What must a small protein offer to hold on to a surface that is greasy in the middle and charged at its edges? The target is a CENP-V/GFA domain-containing protein from Pseudoalteromonas. Its site combines a nonpolar helical patch (Val152, Leu153, Leu155, Met156, Leu159, Leu160, Leu164) with an aromatic cluster (Phe100, Phe103, Trp104). Around these lie the lysines Lys149 and Lys163, and further out Asp35 and Arg86. A binder has to bury grease against grease without leaving charges unanswered.

All structures and binding effects here are computed, by models that build the interfaces and score them; nothing was measured.

Target: MVEGMKLGCRCGQVRGRIAAHPHWQGNRLTCYCKDCRAYLQHLERADCLNEFGGTDIYQVPPAHITISQGQAQLACLQLTQRGVYRFYTQCCNTPVGNCFSAFWPMVGIVHSFVLESLDEQVGPTTGSVYCRDALARVPDELKGARSHKVMVLRLMAKLLAWKLCGKNSPSVFFVSGEPCVAPQQLAPGSAVDKG

The starting binder is an 84-residue minibinder. Its helices 2 and 3 bring many phenylalanines to the site, with Glu27, Asp59 and Glu66 adding polar contacts, and a loop follows helix 3.

Starting binder: KSEFKKILKLLKAAKKAIKNGDIEDAEILFFELMIRLFAAFFRVSKNDEDSEELERIFDLAFDVFEKFFGTYFRDSDYDDDDDN

Predicted starting complex, target first:
Amino acid sequence: MVEGMKLGCRCGQVRGRIAAHPHWQGNRLTCYCKDCRAYLQHLERADCLNEFGGTDIYQVPPAHITISQGQAQLACLQLTQRGVYRFYTQCCNTPVGNCFSAFWPMVGIVHSFVLESLDEQVGPTTGSVYCRDALARVPDELKGARSHKVMVLRLMAKLLAWKLCGKNSPSVFFVSGEPCVAPQQLAPGSAVDKG
Amino acid sequence: KSEFKKILKLLKAAKKAIKNGDIEDAEILFFELMIRLFAAFFRVSKNDEDSEELERIFDLAFDVFEKFFGTYFRDSDYDDDDDN
Repeated sequence: MVEGMKLGCRCGQVRGRIAAHPHWQGNRLTCYCKDCRAYLQHLERADCLNEFGGTDIYQVPPAHITISQGQAQLACLQLTQRGVYRFYTQCCNTPVGNCFSAFWPMVGIVHSFVLESLDEQVGPTTGSVYCRDALARVPDELKGARSHKVMVLRLMAKLLAWKLCGKNSPSVFFVSGEPCVAPQQLAPGSAVDKG
Repeated sequence: KSEFKKILKLLKAAKKAIKNGDIEDAEILFFELMIRLFAAFFRVSKNDEDSEELERIFDLAFDVFEKFFGTYFRDSDYDDDDDN
């Protein structure tokens, strides 16, 4: 992938790009966790879930993402205090991506924010996580080729490599170690968290 | 070997930081832990005894890594069987 991928929200106000980089390509996975599902449901974007309750995530370093218009429309929520920062566009509730913190050089871009086909641009999902939380049994052929252990190992390796190369900066999502917009924390007892 | 001992000390420190809620300390400790783990992987992968010990250490770090992200970043435990 040489040219990179176009990003945009549903209504067209937010536009951006994931830069192509031959040595630092992202990773497509499918997440079935309750937290990702609740985040999408909270935004009234359950249409971004597949029939088994999962959603496609493309993991890239923040340094490869630019927003060319509509930056002011970015909003952030957390399902719990100190939880994952979950970004969306407030103009049309398009899910954007999930970030652990400013320290870690990874954002999980939700497929809803990618204007191009992930299948055509990066190929099928490499693996699935949290299949135990799926709404129905996920067929093995849809899970991707990588086992859970390989997925986590590759995540650790990518985080290390990207961090050593400083790929957590510049970031659209963080300014001086804090989210670019104050996150909204959802009320206690959200359906995503059992505790 | 002294490198494995240092890796295990970092793992214990990271687990303690997670338990105490010291997220910033835990992130730094995990970063150093990952540096040493992958450096050790490239240095000792040719020896069966060292490879077995390194894999065991990776499994321990793997479990702590998943707990760390589940506790502070993902909100849910990754391998919890309670939801069957």

## Candidate 1: Tyr72→Trp

Tyr72 lies near the end of the binder's helix 3. Does a larger aromatic help there?

Prediction: binding is about the same, so the incumbent stays. Tyr72 has no steady target contact, whereas Trp72 meets the target's Phe100, Trp104, Met106 and Leu159. The pose shifts too: binder Phe68 gains Phe100, Phe73 gains Leu29 and Cys31, and Phe65 loses Leu155. The contacts don't show why these additions bring no net gain.

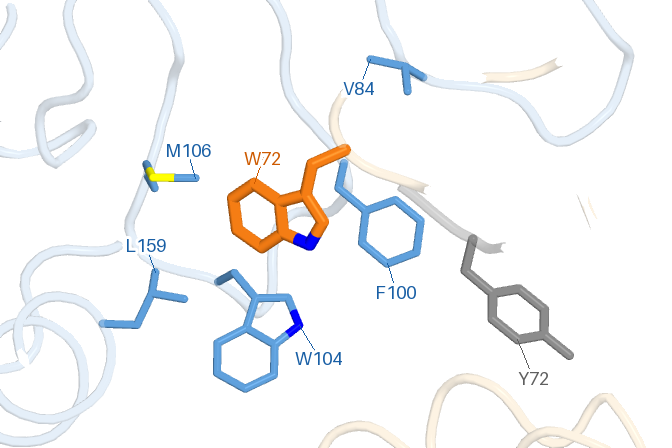
Tyr72→Trp, with the old side chain in gray, the new one in orange and the target's Val84, Phe100, Trp104, Met106 and Leu159 in blue. Dashes in these pictures mark polar contacts in a single prediction; the discussion ignores those that don't recur across predictions.

## Candidate 2: Phe31→Met + Met34→Thr + Phe68→Tyr

Two mutations fall on helix 2 and one on helix 3. Can the binder trade this much grease for flexibility and polarity?

Prediction: the modelled interaction gets weaker, and the incumbent stays. In the incumbent, Phe31 lies against the target's Phe103, Leu160, Lys163 and Leu164, Met34 against Trp104 and Met156, and Phe68 against Trp104. The candidate's modelled pose is too uncertain to read new contacts from. Thr34 is smaller and more polar than methionine, which may cost nonpolar contact, but the three mutations can't be separated here.

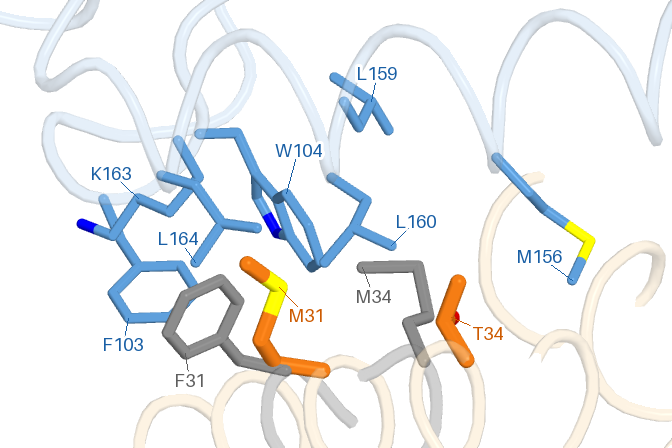
Phe31→Met and Met34→Thr, with the target's Phe103, Trp104, Met156, Leu159, Leu160, Lys163 and Leu164.

## Candidate 3: Phe62→Leu

Phe62, on helix 3, faces the target's Lys149 and Val152. Is an aromatic ring needed there?

Prediction: affinity holds level, and the incumbent stays. Leu62 keeps both contacts and adds Leu153 and Met156, while the backbone of binder Asp75 gains a hydrogen bond to the target's Asp35. Leucine is also nonpolar, so it probably does much the same job as phenylalanine.

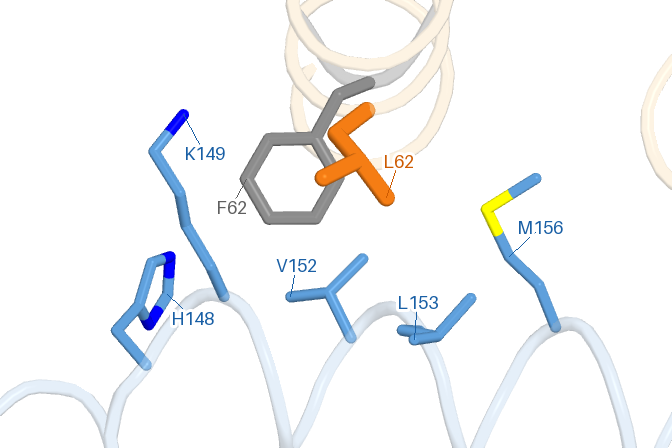
Phe62→Leu, with the target's His148, Lys149, Val152, Leu153 and Met156.

## Candidate 4: Ser76→Pro

Ser76 sits in the loop after helix 3. What happens when a small polar residue becomes proline?

Prediction: binding is stronger, and this candidate becomes the incumbent. Ser76 has no steady contact, but Pro76 rests against the target's Phe100. The pose shifts, and binder Phe30 gains Met156 while Phe73 gains Ile57 and a hydrogen bond from its backbone to Arg86. Nonpolar proline probably suits an aromatic neighbor better than serine does, though the shifted pose may matter as much.

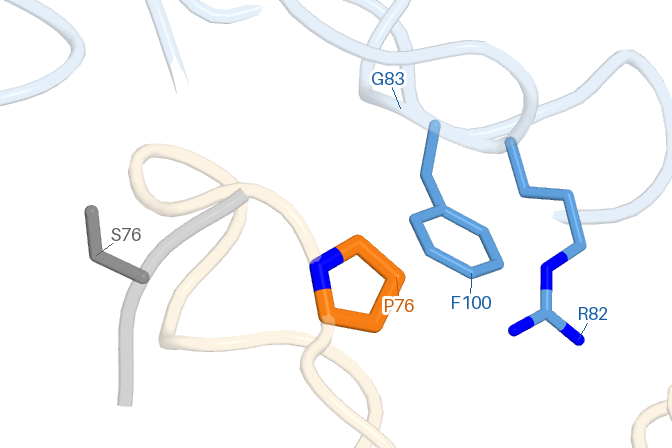
Ser76→Pro, with the target's Arg82, Gly83 and Phe100.

## Candidate 5: Phe73→Leu

Phe73, in the same loop, now reaches the target's Leu29, Cys31, Cys36, Ile57 and Val129. Will leucine serve as well?

Prediction: no real change in affinity, so the incumbent stays. Leu73 keeps Cys31, Cys36, Ile57 and the backbone hydrogen bond to Arg86; it loses Leu29 and Val129 and gains Asn98. Elsewhere, Glu27, Thr71 and Tyr78 gain hydrogen bonds to Trp104, Tyr130 and the backbone of Arg82. Phe30 loses Met156, and Asp75 loses its bond to the backbone of Thr80. These gains and losses may roughly cancel.

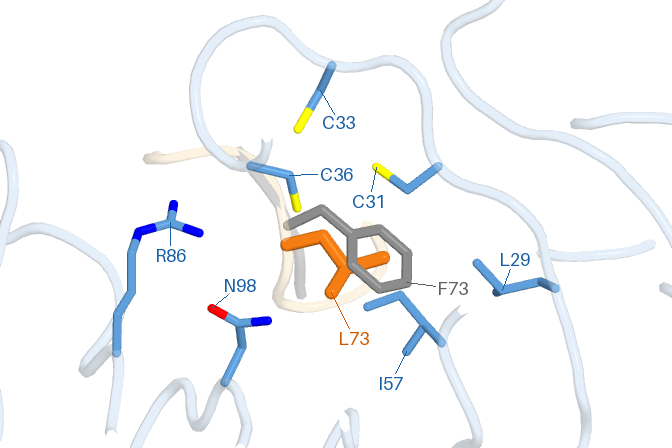
Phe73→Leu, with the target's Leu29, Cys31, Cys33, Cys36, Ile57, Arg86 and Asn98.

## Candidate 6: Gly70→Ile

Gly70, on helix 3, has no steady target contact. Could a greasy side chain put the position to use?

Prediction: affinity falls, and the incumbent stays. Ile70 does touch the target's Val152 and Leu155, and binder Arg74 gains a salt bridge with Asp35. Against that, Arg74 comes near the like-charged Arg132, Phe30 loses Met156 and Tyr78 loses Arg82. The added bulk may disturb its surroundings, but the contacts alone don't settle the cause.

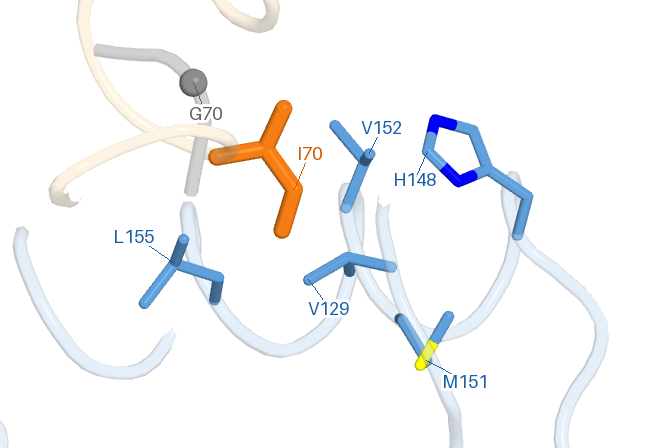
Gly70→Ile, with the target's Val129, His148, Met151, Val152 and Leu155.

## Candidate 7: Phe69→Ile

Phe69, on helix 3, lies against the target's Phe100. Does a branched, non-aromatic side chain do the job?

Prediction: the modelled interaction is essentially unchanged, and the incumbent stays. Ile69 keeps Phe100 and adds Trp104. Binder Tyr72 gains Cys99, while Phe30 loses Met156. A nonpolar side chain seems to be enough here, with or without a ring.

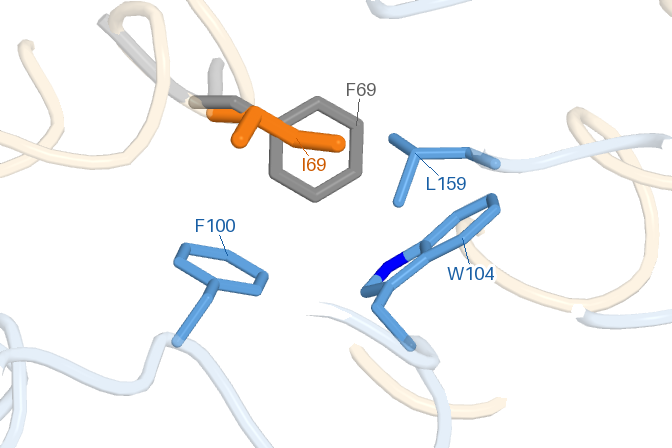
Phe69→Ile, with the target's Phe100, Trp104 and Leu159.

## Candidate 8: Phe69→Ile + Tyr72→Lys

The isoleucine returns, now with a lysine at position 72. Can a positive charge replace the tyrosine ring?

Prediction: binding is much weaker, and the incumbent stays. Its Tyr72 touches the target's Phe100, Trp104 and Met106, and its Phe69 touches Phe100. The candidate yields no pose reliable enough to show what replaces them. Since Phe69→Ile alone is neutral in this same incumbent, the drop appears only once Lys72 is added; losing the ring's nonpolar contacts may contribute.

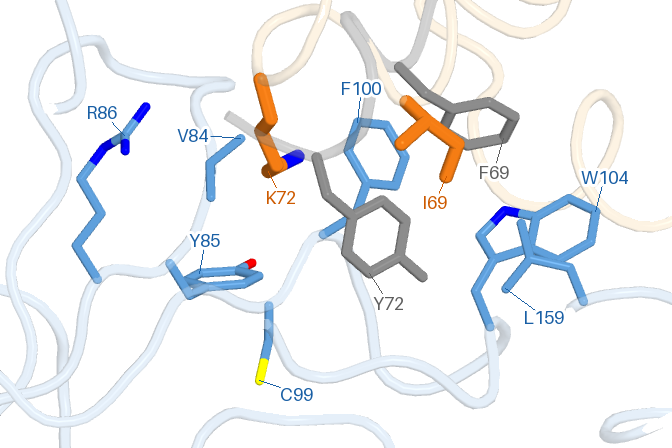
Tyr72→Lys and Phe69→Ile, with the target's Val84, Tyr85, Arg86, Cys99, Phe100, Trp104 and Leu159.

## Candidate 9: Phe31→His

Phe31, on helix 2, spans the target's Phe103, Leu160, Lys163 and Leu164. Can a smaller, more polar ring replace it?

Prediction: affinity drops, and the incumbent stays. His31 keeps Phe103 and Lys163 but loses Leu160 and Leu164. Arg74 gains a salt bridge with Asp35, and Asp75 a hydrogen bond to the backbone of Leu79, yet these don't make up the difference. Histidine is probably too polar to replace phenylalanine's greasy contact with the two leucines.

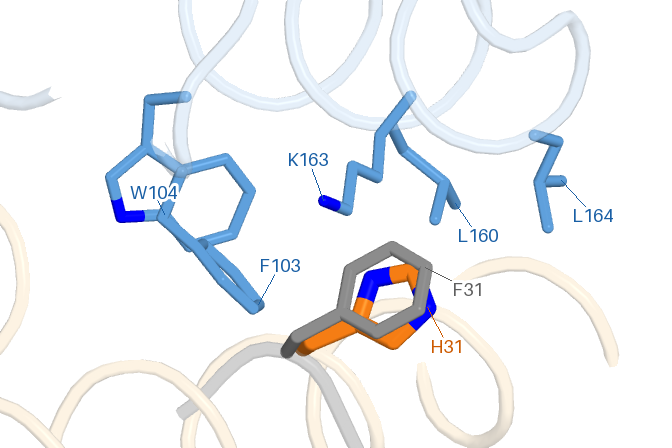
Phe31→His, with the target's Phe103, Trp104, Leu160, Lys163 and Leu164.

## Candidate 10: Phe62→Ala + Phe73→Leu + Asp75→Glu

One mutation shrinks a helix 3 side chain, and two alter the loop. What do they do together?

Prediction: the modelled interaction gets stronger, and all three mutations join the incumbent. Ala62 keeps the target's Val152, loses Lys149 and gains Leu153. The pose shifts: Leu73 now meets Asp35 and Tyr130, and Glu75 has no steady contact, although Asp75 had a salt bridge with Arg86 and several hydrogen bonds. Asp75 also sat near the like-charged Asp35, and relief from that may help. Arg74 gains a backbone hydrogen bond to Asp35. Phe73→Leu alone was neutral, so the gain needs at least one of the other two.

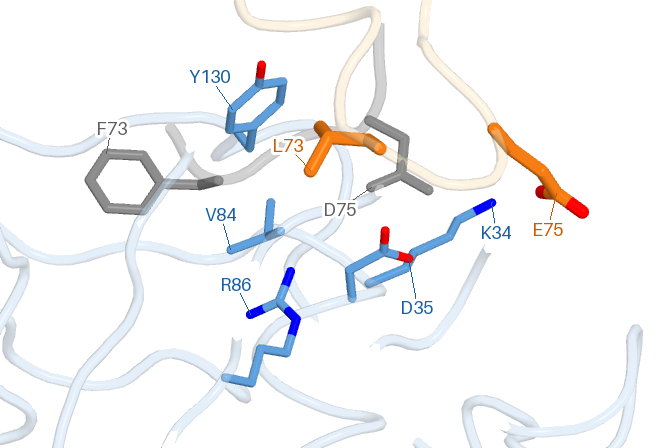
Phe73→Leu and Asp75→Glu, with the target's Lys34, Asp35, Val84, Arg86 and Tyr130.

## Candidate 11: Phe68→Tyr + Tyr72→Lys

Both positions are on helix 3, near the target's Trp104 and Phe100. Do polar groups belong beside these rings?

Prediction: affinity rises, and both mutations are carried forward. Tyr68 keeps Trp104 and adds a hydrogen bond to it. Lys72 still touches Phe100 and now hydrogen-bonds to its backbone. Phe30 gains Met156 and Phe65 gains Trp104, while Phe65 loses Val152 and Glu27 loses Trp104. Each new side chain probably helps by adding a polar bond without giving up its contact, but the pair was not split.

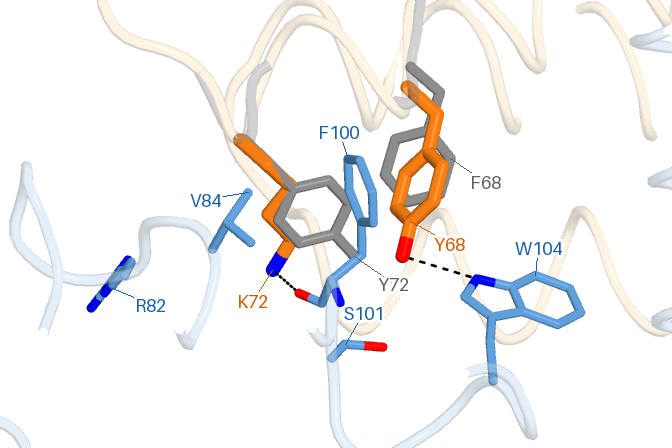
Tyr72→Lys and Phe68→Tyr, with the target's Arg82, Val84, Phe100, Ser101 and Trp104.

## Candidate 12: Phe30→Met + Phe69→Tyr + Tyr78→Phe

These mutations touch helix 2, helix 3 and the loop. Does the interface tolerate all three?

Prediction: binding is far weaker, and the incumbent stays. There, Phe30 touches the target's Met156, Phe69 touches Phe100 and Leu155, and Tyr78 has no steady contact. The candidate's own pose is too unsure to interpret. Tyr69 would bring a hydroxyl to a nonpolar spot, a possible cause, but nothing isolates it from the other two.

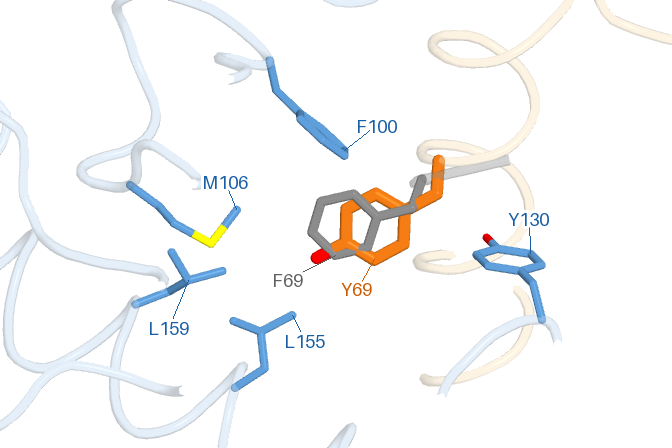
Phe69→Tyr, with the target's Phe100, Met106, Tyr130, Leu155 and Leu159.

## Candidate 13: Phe69→Val

Position 69 comes up again, this time with a small nonpolar side chain. Is less bulk a loss?

Prediction: the modelled interaction gets stronger, and Val69 enters the incumbent. It keeps the target's Phe100 but gives up Leu155. Around it, Glu27 regains Trp104, Tyr68 adds Phe100, and Lys72 gains a hydrogen bond to the backbone of Arg82 while losing its packing against Phe100. The smaller side chain may leave its neighbors more room. Isoleucine was merely neutral here, but in an earlier incumbent.

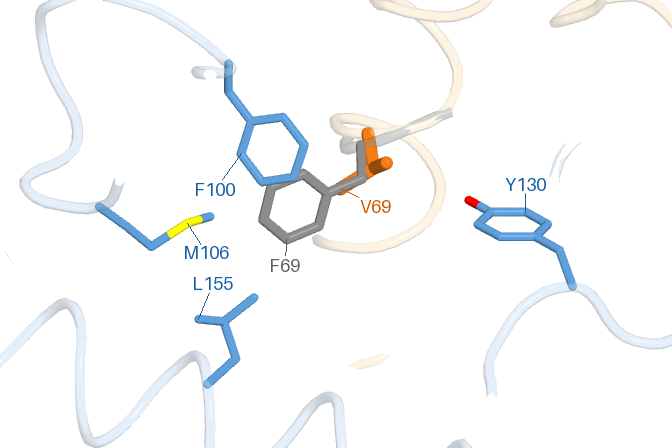
Phe69→Val, with the target's Phe100, Met106, Tyr130 and Leu155.

## Candidate 14: Arg74→Gly

Arg74 is a charged loop residue. How much does its side chain matter?

Prediction: binding is weaker, and the incumbent stays. Arg74 forms salt bridges with the target's Asp35 and Asp193, touches Leu79 and Thr80, and has a backbone hydrogen bond to Asp35. Gly74 retains only faint contact with Asp35 and Thr80. Glu75 also loses its salt bridge with Lys34 and comes near the like-charged Asp133. Losing the positive charge beside two acids is the likely reason.

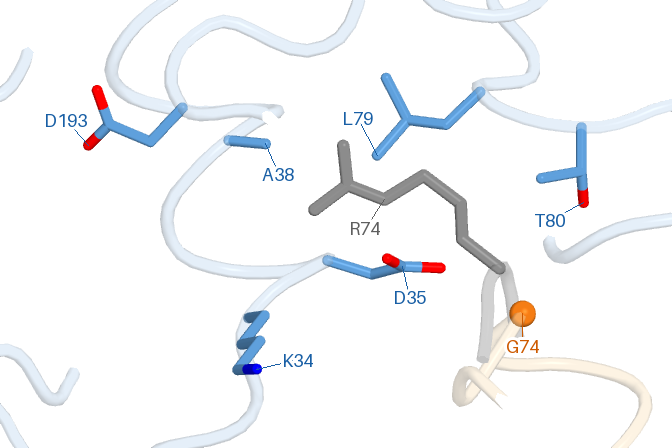
Arg74→Gly, with the target's Lys34, Asp35, Ala38, Leu79, Thr80 and Asp193.

## Candidate 15: Glu27→Phe

Glu27, on helix 2, sits beside the target's Phe103 and Trp104. Would another aromatic fit in better?

Prediction: affinity falls sharply, and the incumbent stays. Glu27 touches both rings and also hydrogen-bonds to Ser101. With Phe27, no trustworthy pose emerges. Phenylalanine's side chain cannot make that hydrogen bond, which probably accounts for part of the loss.

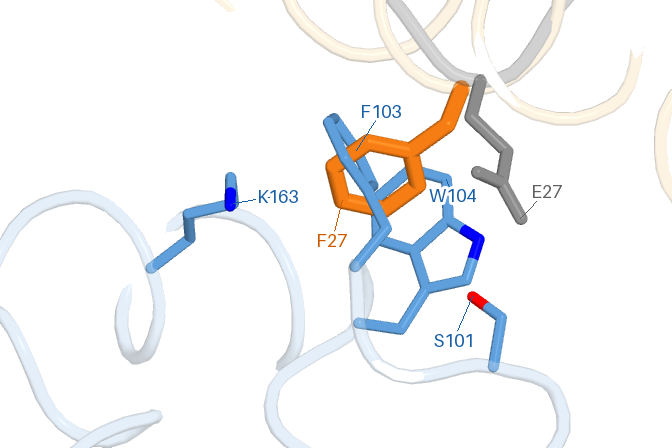
Glu27→Phe, with the target's Ser101, Phe103, Trp104 and Lys163.

## Candidate 16: Phe65→Tyr

Phe65, on helix 3, rests against the target's Val152, Leu155, Met156 and Leu159. Does one added hydroxyl matter?

Prediction: the modelled interaction gets weaker, and the incumbent stays. Tyr65 keeps Val152 and Leu155 but loses Met156 and Leu159. Phe30 gains Trp104 and Met34 gains Leu159, while Phe31 loses Leu164 and Ala62 loses Leu153. A polar hydroxyl is probably unwelcome against so greasy a patch.

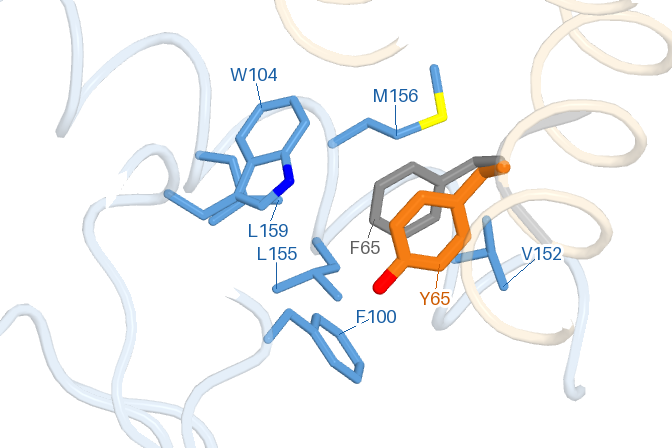
Phe65→Tyr, with the target's Phe100, Trp104, Val152, Leu155, Met156 and Leu159.

## Which design leads at the end?

The best is the incumbent from candidate 13. It carries Phe62→Ala + Phe68→Tyr + Phe69→Val + Tyr72→Lys + Phe73→Leu + Asp75→Glu + Ser76→Pro, and its predicted binding is far stronger than the starting binder's.

Final binder: KSEFKKILKLLKAAKKAIKNGDIEDAEILFFELMIRLFAAFFRVSKNDEDSEELERIFDLAADVFEKYVGTKLREPDYDDDDDN

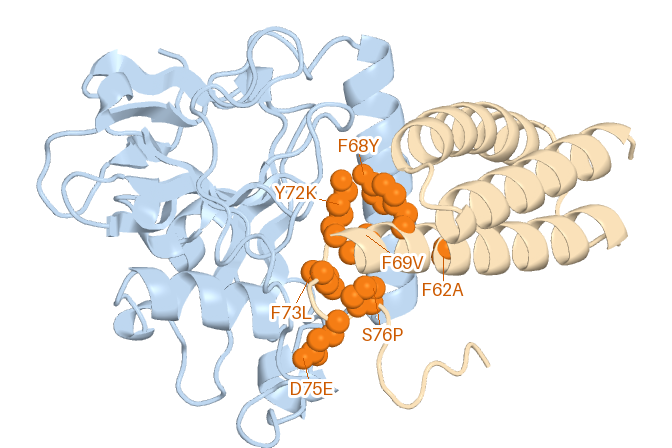
The whole final complex, target in pale blue and binder in pale orange, with side chains that differ from the start as orange spheres.

## What does this target want from a binder?

The predictions favor a greasy core. Phe65 should stay purely nonpolar against Val152, Leu155, Met156 and Leu159, and Phe31 should stay a phenylalanine against Phe103, Leu160 and Leu164: histidine weakens it, and methionine appeared only in a losing trio. Met34 and Phe38 line the same patch, though Phe38 was never varied and Met34 only within that trio.

Bulk is not needed everywhere. Position 62 accepts leucine, and alanine within a winning set. Position 69 wants a nonpolar side chain touching Phe100, with valine the best seen. Gly70 is better left small.

Polar groups pay where they have a partner. Glu27 should keep its hydrogen bond to Ser101, and Arg74 its positive charge facing Asp35 and Asp193. Tyr68 and Lys72 do well together beside Trp104 and Phe100, yet each also appeared in a losing combination, so their value may depend on the rest of the design. Pro76 helps in the loop, and Leu73 is at least harmless.

What to avoid, then, is polarity against the greasy patch, bulk at Gly70, and the loss of Glu27 or Arg74.